# Antibody Fv variants against a GntR family regulatory protein

The target is a GntR family regulatory protein from Micromonosporaceae, possibly a single domain of it.

Target sequence: MSEAAYLQVARDIREQVSSGQLKPGDKLPSFAALCESYGVSNTVIRAAMLLLKAEGLIDGRQGKGVYITKTPPR

Starting Fv, numbered sequentially along each chain: VH: QVQLVQSGAEVKKPGASVKVSCKASGYSFEIHAINWMRQAPGQGLEWMGWIWANGGRKTYADKFQGRVTFTLDTSISTAYMELSRLRSDDTAVYYCARGEGFQMNLKYWGQGTLVTVSS VL: DVVMTQSPLSLPVTLGQPASISCRSSQSVLASSGFTYLHWYLQKPGQSPQLLIYLVSNRASGVPDRFSGSGSGTDFTLKISRVEAEDVGVYYCMQVLDFRPTFGQGTKLEIK

Predicted complex (target, then binder):
């Protein structure tokens, strides 16, 4: 894999939503848990989350965590 | 500390049902799916399915479809596996396990529950 | 279902000797994201399985660096560079395509 790690993480999460494994309203694991599950740094997870938020796929709910907000376009 | 603590060993007769509990602690229960596996004496690991509090989703392995039911009680952070119409070849250690994320890298395992099915 | 085939099924090893365990899947387990959903577990005698390697080559927390994983597509390998007495147990590979995991049959590692 020669693609930047944050792009790979973002694509993996998008695919889980597209496939129906994650759905709008679902809460994401903590950034620490995502770091462990993907074997990547906090900086990589932060960059992936910023990208997904810019795409409108996730949003934060203050005091409640980060949630899936919509299914990505095909 | 993430922990999964299972209910104690059970002895059942053929035709009965068994319900194994898995109490989780040390994390937000709704975020991570609980997977169920079993291991017959001297045999390998066999995946039975998973249940996830997010949206109440669950999946059963084809072999167990129709005989296994997964439920949750989120108020006490506990998952349950019920296996009905027990046979002697259902004798096994049953495990619950949780991964860190969506790849199901099962980092945390319960201690196992021996279920013995004998006449 | 994706069938995972391990070899060897029995692996007697002299202390300090390297060991290698093969795992082959009946179809590719590469996600379009580029992640390969292939994990390795060790079940020591009398214990629950423990995660050893995840996503082909990442060591789980606390796993010594003498353990390494590699592979791609359908062929995967777990290597132990120098076997120690505490490495005795059964090793399982597991794939997770479409959230439907399947395990290999297990490889029993013993000190001879």
């Amino acid at each position: 894999m020669s693609e930047a790690a944050y792009l790979q993480v973002a694509r993996d999460i998008r695919e889980q939503v597209s496939s129906g494994q994650l759905k709008p309203g679902d809460k994401l694991p903590s950034f620490a848990a995502l770091c462990e599950s993907y074997g990547v740094s906090n900086t990589v997870i932060r960059a992936a989350m910023l990208l997904l938020k810019a795409e409108g796929l996730i949003d934060g709910r203050q005091g409640k965590g980060v949630y899936i907000t919509k299914t990505p376009p095909r | 500390q993430v922990q999964l603590v299972q209910s104690g060993a059970e002895v059942k007769k053929p035709g009965a049902s068994v319900k194994v509990s898995c109490k989780a602690s040390g994390y937000s229960f709704e975020i991570h799916a609980i997977n169920w596996m079993r291991q017959a004496p001297g045999q390998g690991l066999e995946w039975m399915g998973w249940i996830w509090a997010n949206g109440g989703r669950k999946t059963y392995a084809d072999k167990f479809q129709g005989r296994v039911t997964f439920t949750l009680d989120t108020s006490i952070s506990t998952a349950y596996m019920e296996l009905s119409r027990l046979r002697s070849d259902d004798t096994a250690v049953y495990y619950c396990a949780r991964g860190e994320g969506f790849q199901m890298n099962l980092k945390y395992w319960g201690q196992g529950t021996l279920v013995t099915v004998s006449s | 279902d994706v069938v995972m085939t391990q070899s060897p099924l029995s692996l007697p090893v002299t202390l300090g000797q390297p060991a290698s365990i093969s795992c082959r899947s009946s179809q590719s387990v590469l996600a379009s994201s580029g992640f390969t959903y292939l994990h390795w577990y060790l079940q020591k005698p009398g214990q629950s399985p423990q995660l050893l390697i995840y996503l082909v080559s990442n060591r789980a927390s606390g796993v010594p660096d003498r353990f390494s994983g590699s592979g791609s597509g359908t062929d995967f390998t777990l290597k132990i560079s120098r076997v120690e007495a505490e490495d005795v147990g059964v090793y399982y590979c597991m794939q997770v395509l479409d959230f439907r995991p399947t395990f290999g049959q297990g490889t029993k590692l013993e000190i001879k």

All structures and binding effects here are computed predictions, and none has been measured.

## Variant 1: light Y37→P

Light Y37, in CDR-L1, hydrogen-bonds to target D12. The swap to proline is expected to improve binding, and this variant becomes the parent.

Proline makes no lasting contact, and light F35 leaves target D12. However, heavy F102 now packs against target I13 and Y38, and its backbone hydrogen-bonds to target S37. Removing the tyrosine ring may let CDR-H3 settle closer.

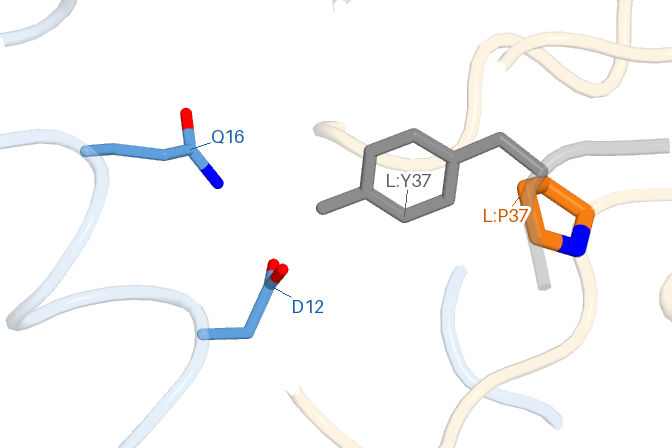
Light Y37→P near target D12 and Q16, with the old side chain gray, the new one orange and target residues blue. Dashes in these pictures mark polar contacts in a single prediction; the discussion ignores those that don't recur across predictions.

## Variant 2: light S33→Y

Light S33, in CDR-L1, rests against target D12 and hydrogen-bonds through its backbone to target R11. For the tyrosine variant, predicted binding strength shrinks sharply, and the parent stays.

No reliable pose emerges, so contacts cannot explain the loss. The ring may be too large to sit beside the target helix.

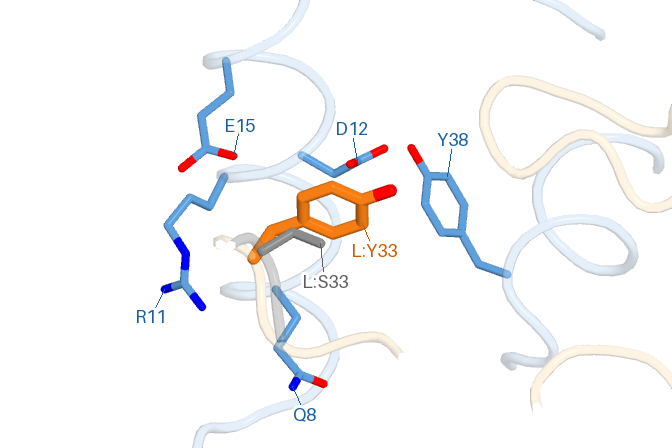
Light S33→Y laid onto the parent's pose, with target Q8, R11, D12, E15 and Y38.

## Variant 3: heavy I31→V

Heavy I31, in CDR-H1, lies against target loop residues K27 and P29. Modelled binding with valine improves, and the swap is carried forward.

Valine keeps both contacts and adds target L28. Being one carbon smaller, it probably fits the loop more closely.

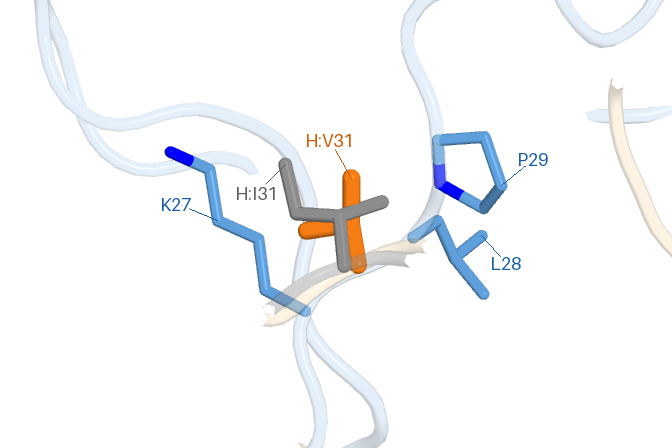
Heavy I31→V with target K27, L28 and P29.

## Variant 4: light P37→Y

Light P37 has no stable partner on the target. What restoring tyrosine produces is weaker predicted binding, so proline stays.

The hydrogen bond to target D12 returns, and light S33 and F35 also gain contacts there. But heavy F102 loses target I13, L28 and S37, which suggests that seating F102 matters more than these contacts with D12.

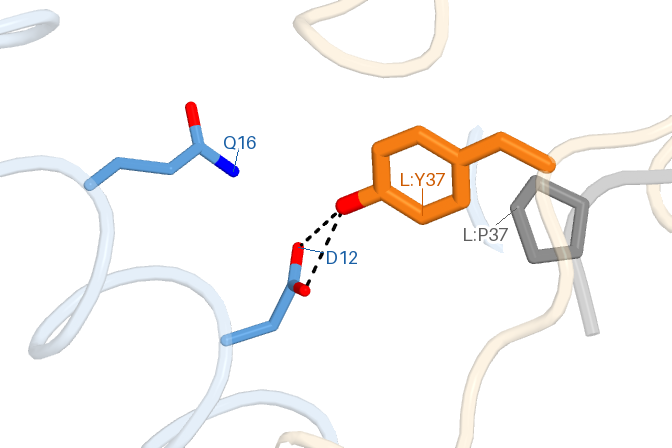
Light P37→Y with target D12 and Q16.

## Variant 5: heavy F102→W

Heavy F102, in CDR-H3, nestles among target I13, Q16, L22, L28, P29, L34 and Y38, its backbone bonded to target S37. With tryptophan in place, computed binding is weaker than for the parent, and the swap is dropped.

Tryptophan keeps the packing partners and adds hydrogen bonds to target D12 and Y38, but both it and heavy Q103 lose their backbone bonds to target S37. The larger ring may displace the binder's loop.

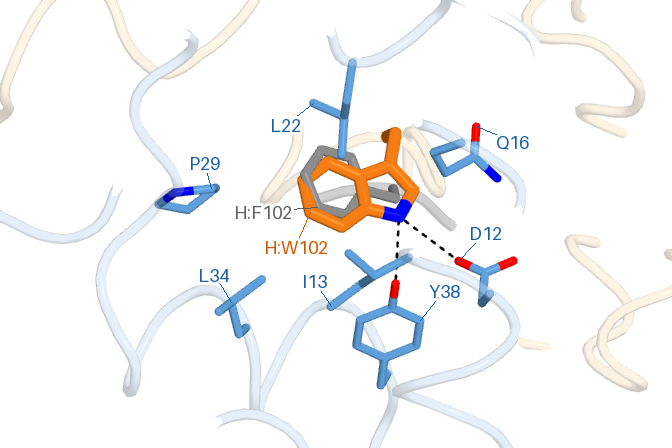
Heavy F102→W with target D12, I13, Q16, L22, P29, L34 and Y38.

## Variant 6: heavy E100→A

Heavy E100, in CDR-H3, touches target E36 and S37, placing its negative charge near that of E36. Alanine is expected to improve binding, and this variant becomes the parent.

Alanine keeps both contacts, and heavy N105 gains a hydrogen bond to the backbone of target S37, although light Y54 leaves target E36. Relief of charge repulsion is the likely cause.

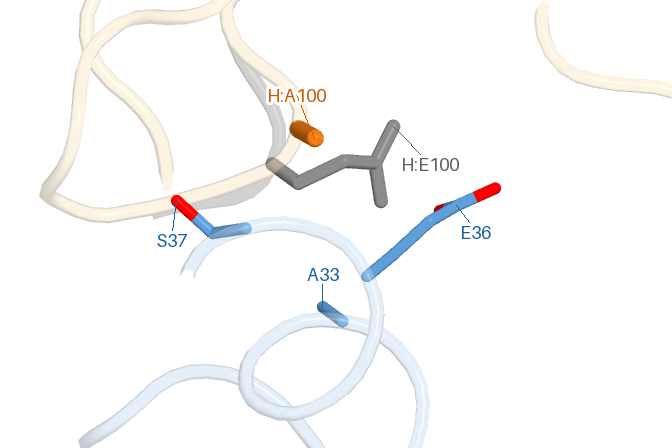
Heavy E100→A with target A33, E36 and S37.

## Variant 7: light S33→D

Light S33 still contacts target R11 and D12. For the aspartate variant, predicted binding strength falls steeply, and serine stays.

The complex has no dependable pose to inspect. Repulsion between the new carboxylate and target D12 is one possibility.

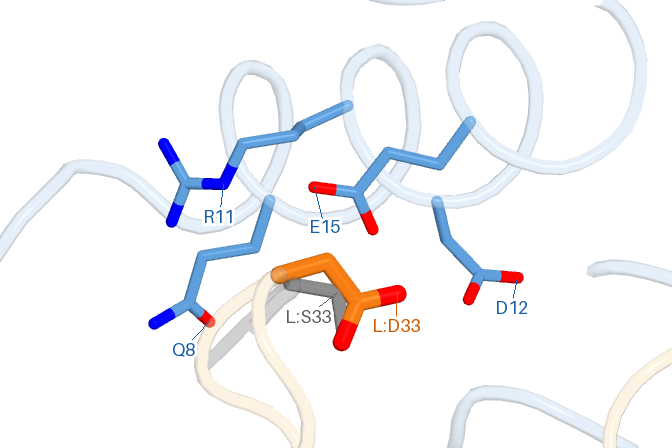
Light S33→D laid onto the parent's pose, with target Q8, R11, D12 and E15.

## Variant 8: heavy N105→K

Heavy N105, in CDR-H3, hydrogen-bonds to the backbones of target E36 and S37 and to the S37 side chain. Modelled binding with lysine worsens greatly, so the parent stands.

Lysine contacts only target E36. Heavy A100 and G101 also lose target S37, and heavy E30 loses its salt bridge to target K27. A positive charge near E36 apparently cannot replace the short amide's hold on S37.

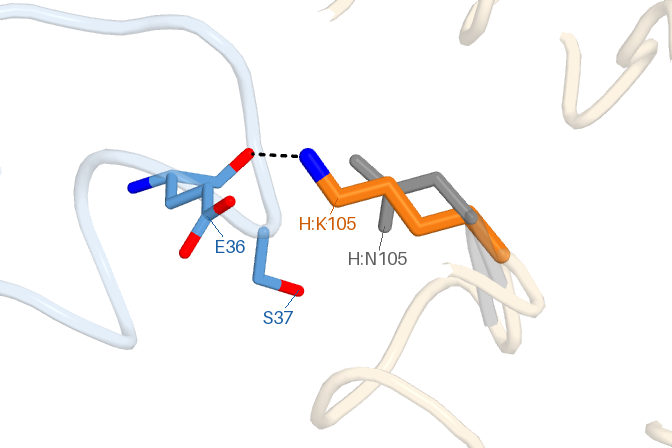
Heavy N105→K with target E36 and S37.

## Variant 9: light S33→R

Arginine replaces light S33 beside target R11 and D12. The swap produces much weaker predicted binding and is dropped.

Arginine forms a salt bridge with target D12 and touches target E15, but heavy N105 loses contacts with target S37. Despite the complementary charge, its bulk may disturb the fit elsewhere.

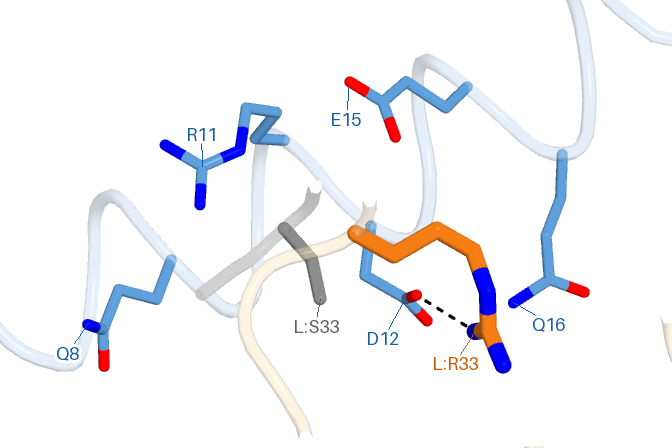
Light S33→R with target Q8, R11, D12, E15 and Q16.

## Variant 10: heavy N105→M

Heavy N105 uses its amide to bond with target E36 and S37. With methionine in place, computed binding is far weaker than for the parent, and asparagine stays.

Methionine touches both residues but hydrogen-bonds to neither, and heavy A100, G101 and Q103 lose contacts with target S37. As with lysine, a longer side chain seems to unsettle this polar network.

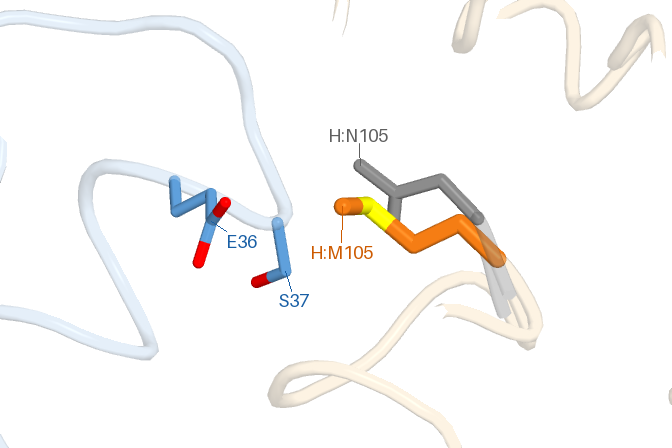
Heavy N105→M with target E36 and S37.

## Variant 11: heavy W52→R

Heavy W52, in CDR-H2, leans on target Q21 and L22. Arginine is expected to leave binding about as it is, and the parent is unchanged.

Arginine hydrogen-bonds to the backbone of target Q21 and forms a salt bridge with target D26. Contacts lost by heavy E30, V31 and N105 may offset those gains.

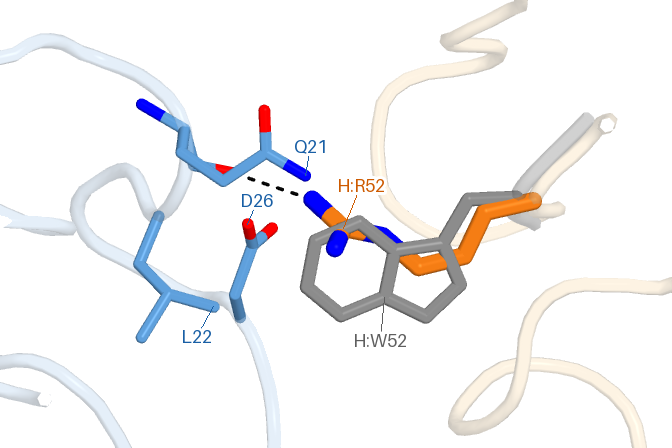
Heavy W52→R with target Q21, L22 and D26.

## Variant 12: light S33→Y

Light S33, against target R11 and D12, is swapped for tyrosine again, now in a parent carrying heavy V31 and A100. Predicted binding strength shrinks sharply, and serine stays.

This time there is a pose, with tyrosine lying along target R11, D12 and E15 and hydrogen-bonding to E15. Heavy A100, G101 and N105 lose contacts with target S37, suggesting that bulk here pries CDR-H3 away.

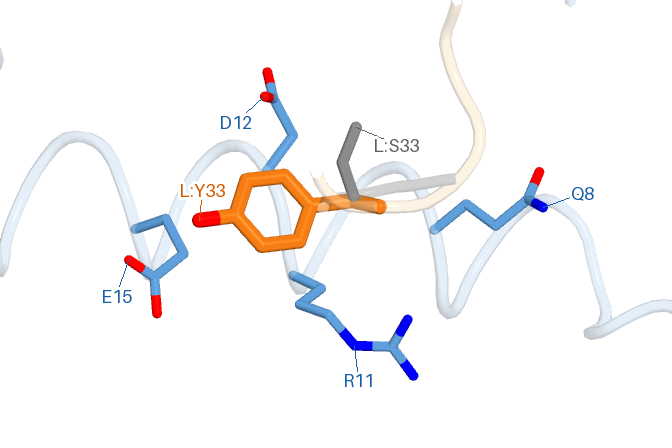
Light S33→Y with target Q8, R11, D12 and E15.

## Variant 13: heavy E30→D

Heavy E30, in CDR-H1, forms a salt bridge with target K27. Modelled binding with aspartate holds about level, and the swap is not kept.

The shorter acid makes no persistent contact, and heavy N54 loses its bond to the backbone of target K27. The salt bridge appears to contribute little.

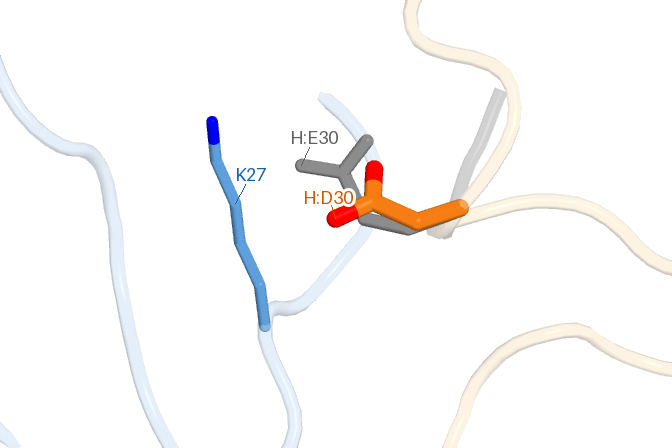
Heavy E30→D with target K27.

## Variant 14: light Y54→M

Light Y54, a framework residue, touches target G39. What methionine produces is essentially unaltered predicted binding, so the parent stays.

Methionine lies against target E36 instead, while heavy Q103 and N105 lose hydrogen bonds to target D12 and E36, respectively. The position seems to accommodate either side chain.

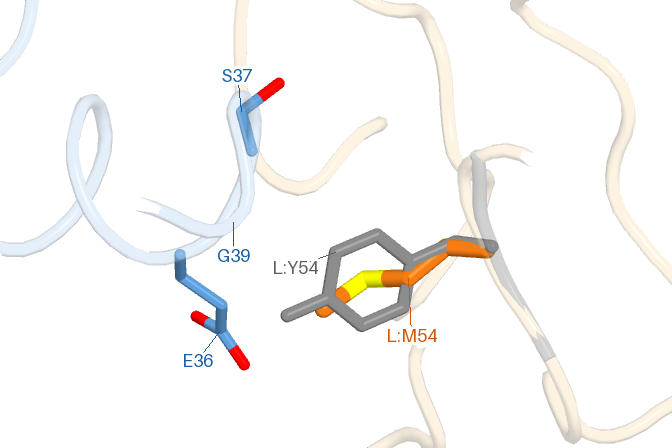
Light Y54→M with target E36, S37 and G39.

## Variant 15: heavy N54→Y

Heavy N54, in CDR-H2, touches target D26 and hydrogen-bonds to the backbone of target K27. With tyrosine in place, computed binding is far weaker than for the parent, and the swap is dropped.

The ring lies on target L28 and P29 without that bond. Heavy E30 loses its salt bridge, and heavy G101 and Q103 lose backbone bonds to target S37. The site probably needs a compact polar group.

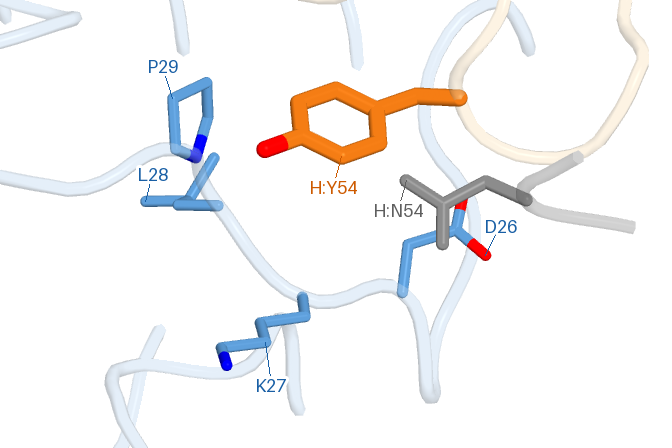
Heavy N54→Y with target D26, K27, L28 and P29.

## Variant 16: light F99→Y

Light F99, in CDR-L3, sits against target Q16 and Q21. For the tyrosine variant, predicted binding strength persists with little change, and the parent stands.

Tyrosine keeps both contacts and adds a hydrogen bond to target Q16, which may only repay the cost of removing water from the hydroxyl.

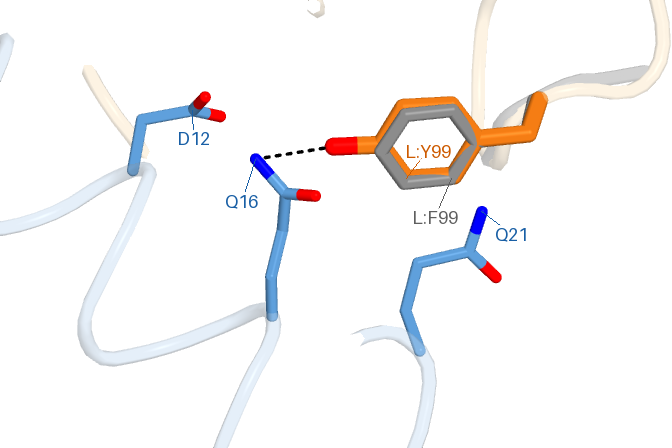
Light F99→Y with target D12, Q16 and Q21.

## Variant 17: light N58→D

Light N58, in CDR-L2, only grazes target G39. Modelled binding with aspartate worsens greatly, so asparagine stays.

Aspartate finds no stable partner, and the pose shifts. Heavy F102 picks up target Q8, V9 and D12, while heavy A100 loses target E36 and S37 and heavy G101 loses its bond to S37. Extra negative charge may be unwelcome near this acidic surface, but the local contacts do not explain so large a loss.

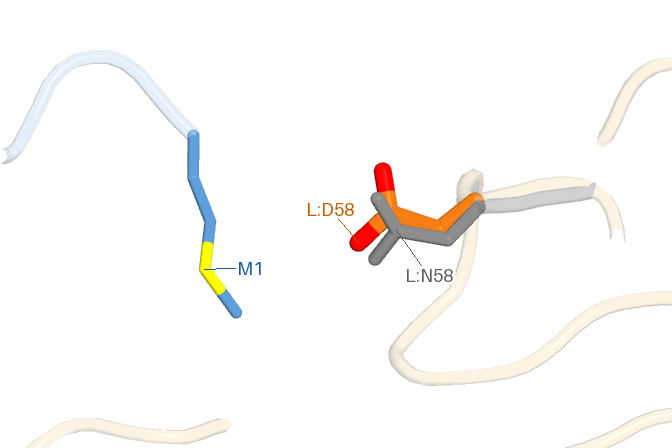
Light N58→D with target M1, the parent laid onto the new pose.

## Variant 18: heavy G101→N

Heavy G101, in CDR-H3, hydrogen-bonds through its backbone to target S37. Asparagine produces weaker predicted binding and is not kept.

It touches target P29 but gives up that bond, and heavy N105 also loses target S37. Glycine's small size or flexibility probably lets the loop approach closely.

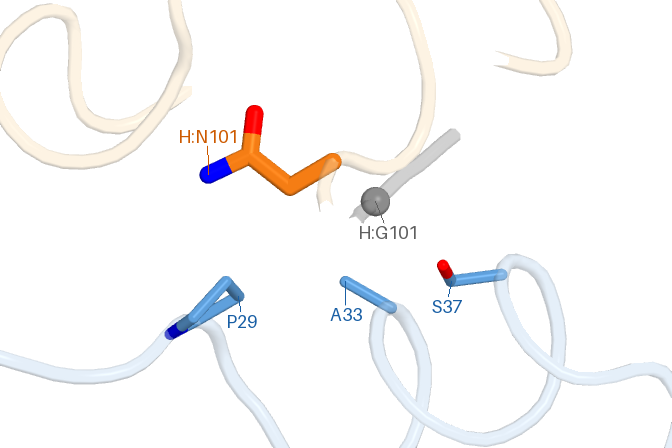
Heavy G101→N with target P29, A33 and S37.

## Final design

The best design is variant 6, which carries light Y37→P, heavy I31→V and heavy E100→A. It is predicted to bind far better than the starting Fv, with a confidently modelled interface.

Final sequence: VH: QVQLVQSGAEVKKPGASVKVSCKASGYSFEVHAINWMRQAPGQGLEWMGWIWANGGRKTYADKFQGRVTFTLDTSISTAYMELSRLRSDDTAVYYCARGAGFQMNLKYWGQGTLVTVSS VL: DVVMTQSPLSLPVTLGQPASISCRSSQSVLASSGFTPLHWYLQKPGQSPQLLIYLVSNRASGVPDRFSGSGSGTDFTLKISRVEAEDVGVYYCMQVLDFRPTFGQGTKLEIK

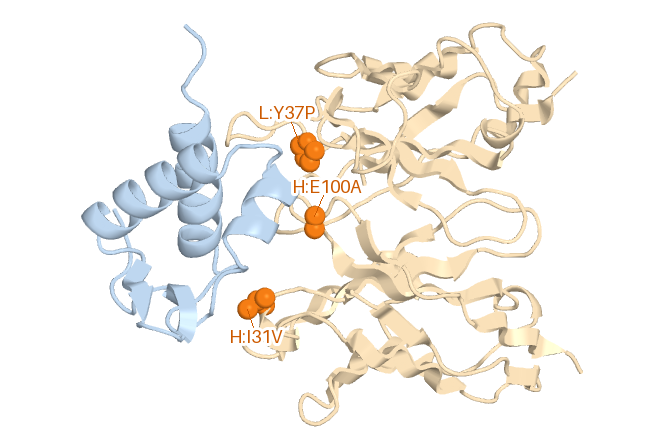
The final complex, with the target pale blue, the binder pale orange and the side chains that differ from the start as orange spheres.

## What this target wants from a binder

The predictions favor an interface centered on CDR-H3. Phenylalanine at heavy 102 fits the largely hydrophobic patch around target I13, L22, L28, P29, L34 and Y38 better than tryptophan does. Heavy G101, Q103 and N105 hydrogen-bond to target S37, with glycine preferred at 101 and the short amide at 105. Heavy 100 favors a small neutral residue over an acid beside target E36.

Around this core, the predictions favor compact side chains: proline at light 37, serine at light 33, valine at heavy 31 and asparagine at heavy 54. Heavy 30 and 52 and light 54 and 99 each tolerate the swap tried, without gain.

They disfavor bulk at light 33 and heavy 54, long side chains at heavy 105, and aspartate at light 33 or 58. A new hydrogen bond or salt bridge brings no predicted benefit in these variants when CDR-H3 also loosens its hold on target S37.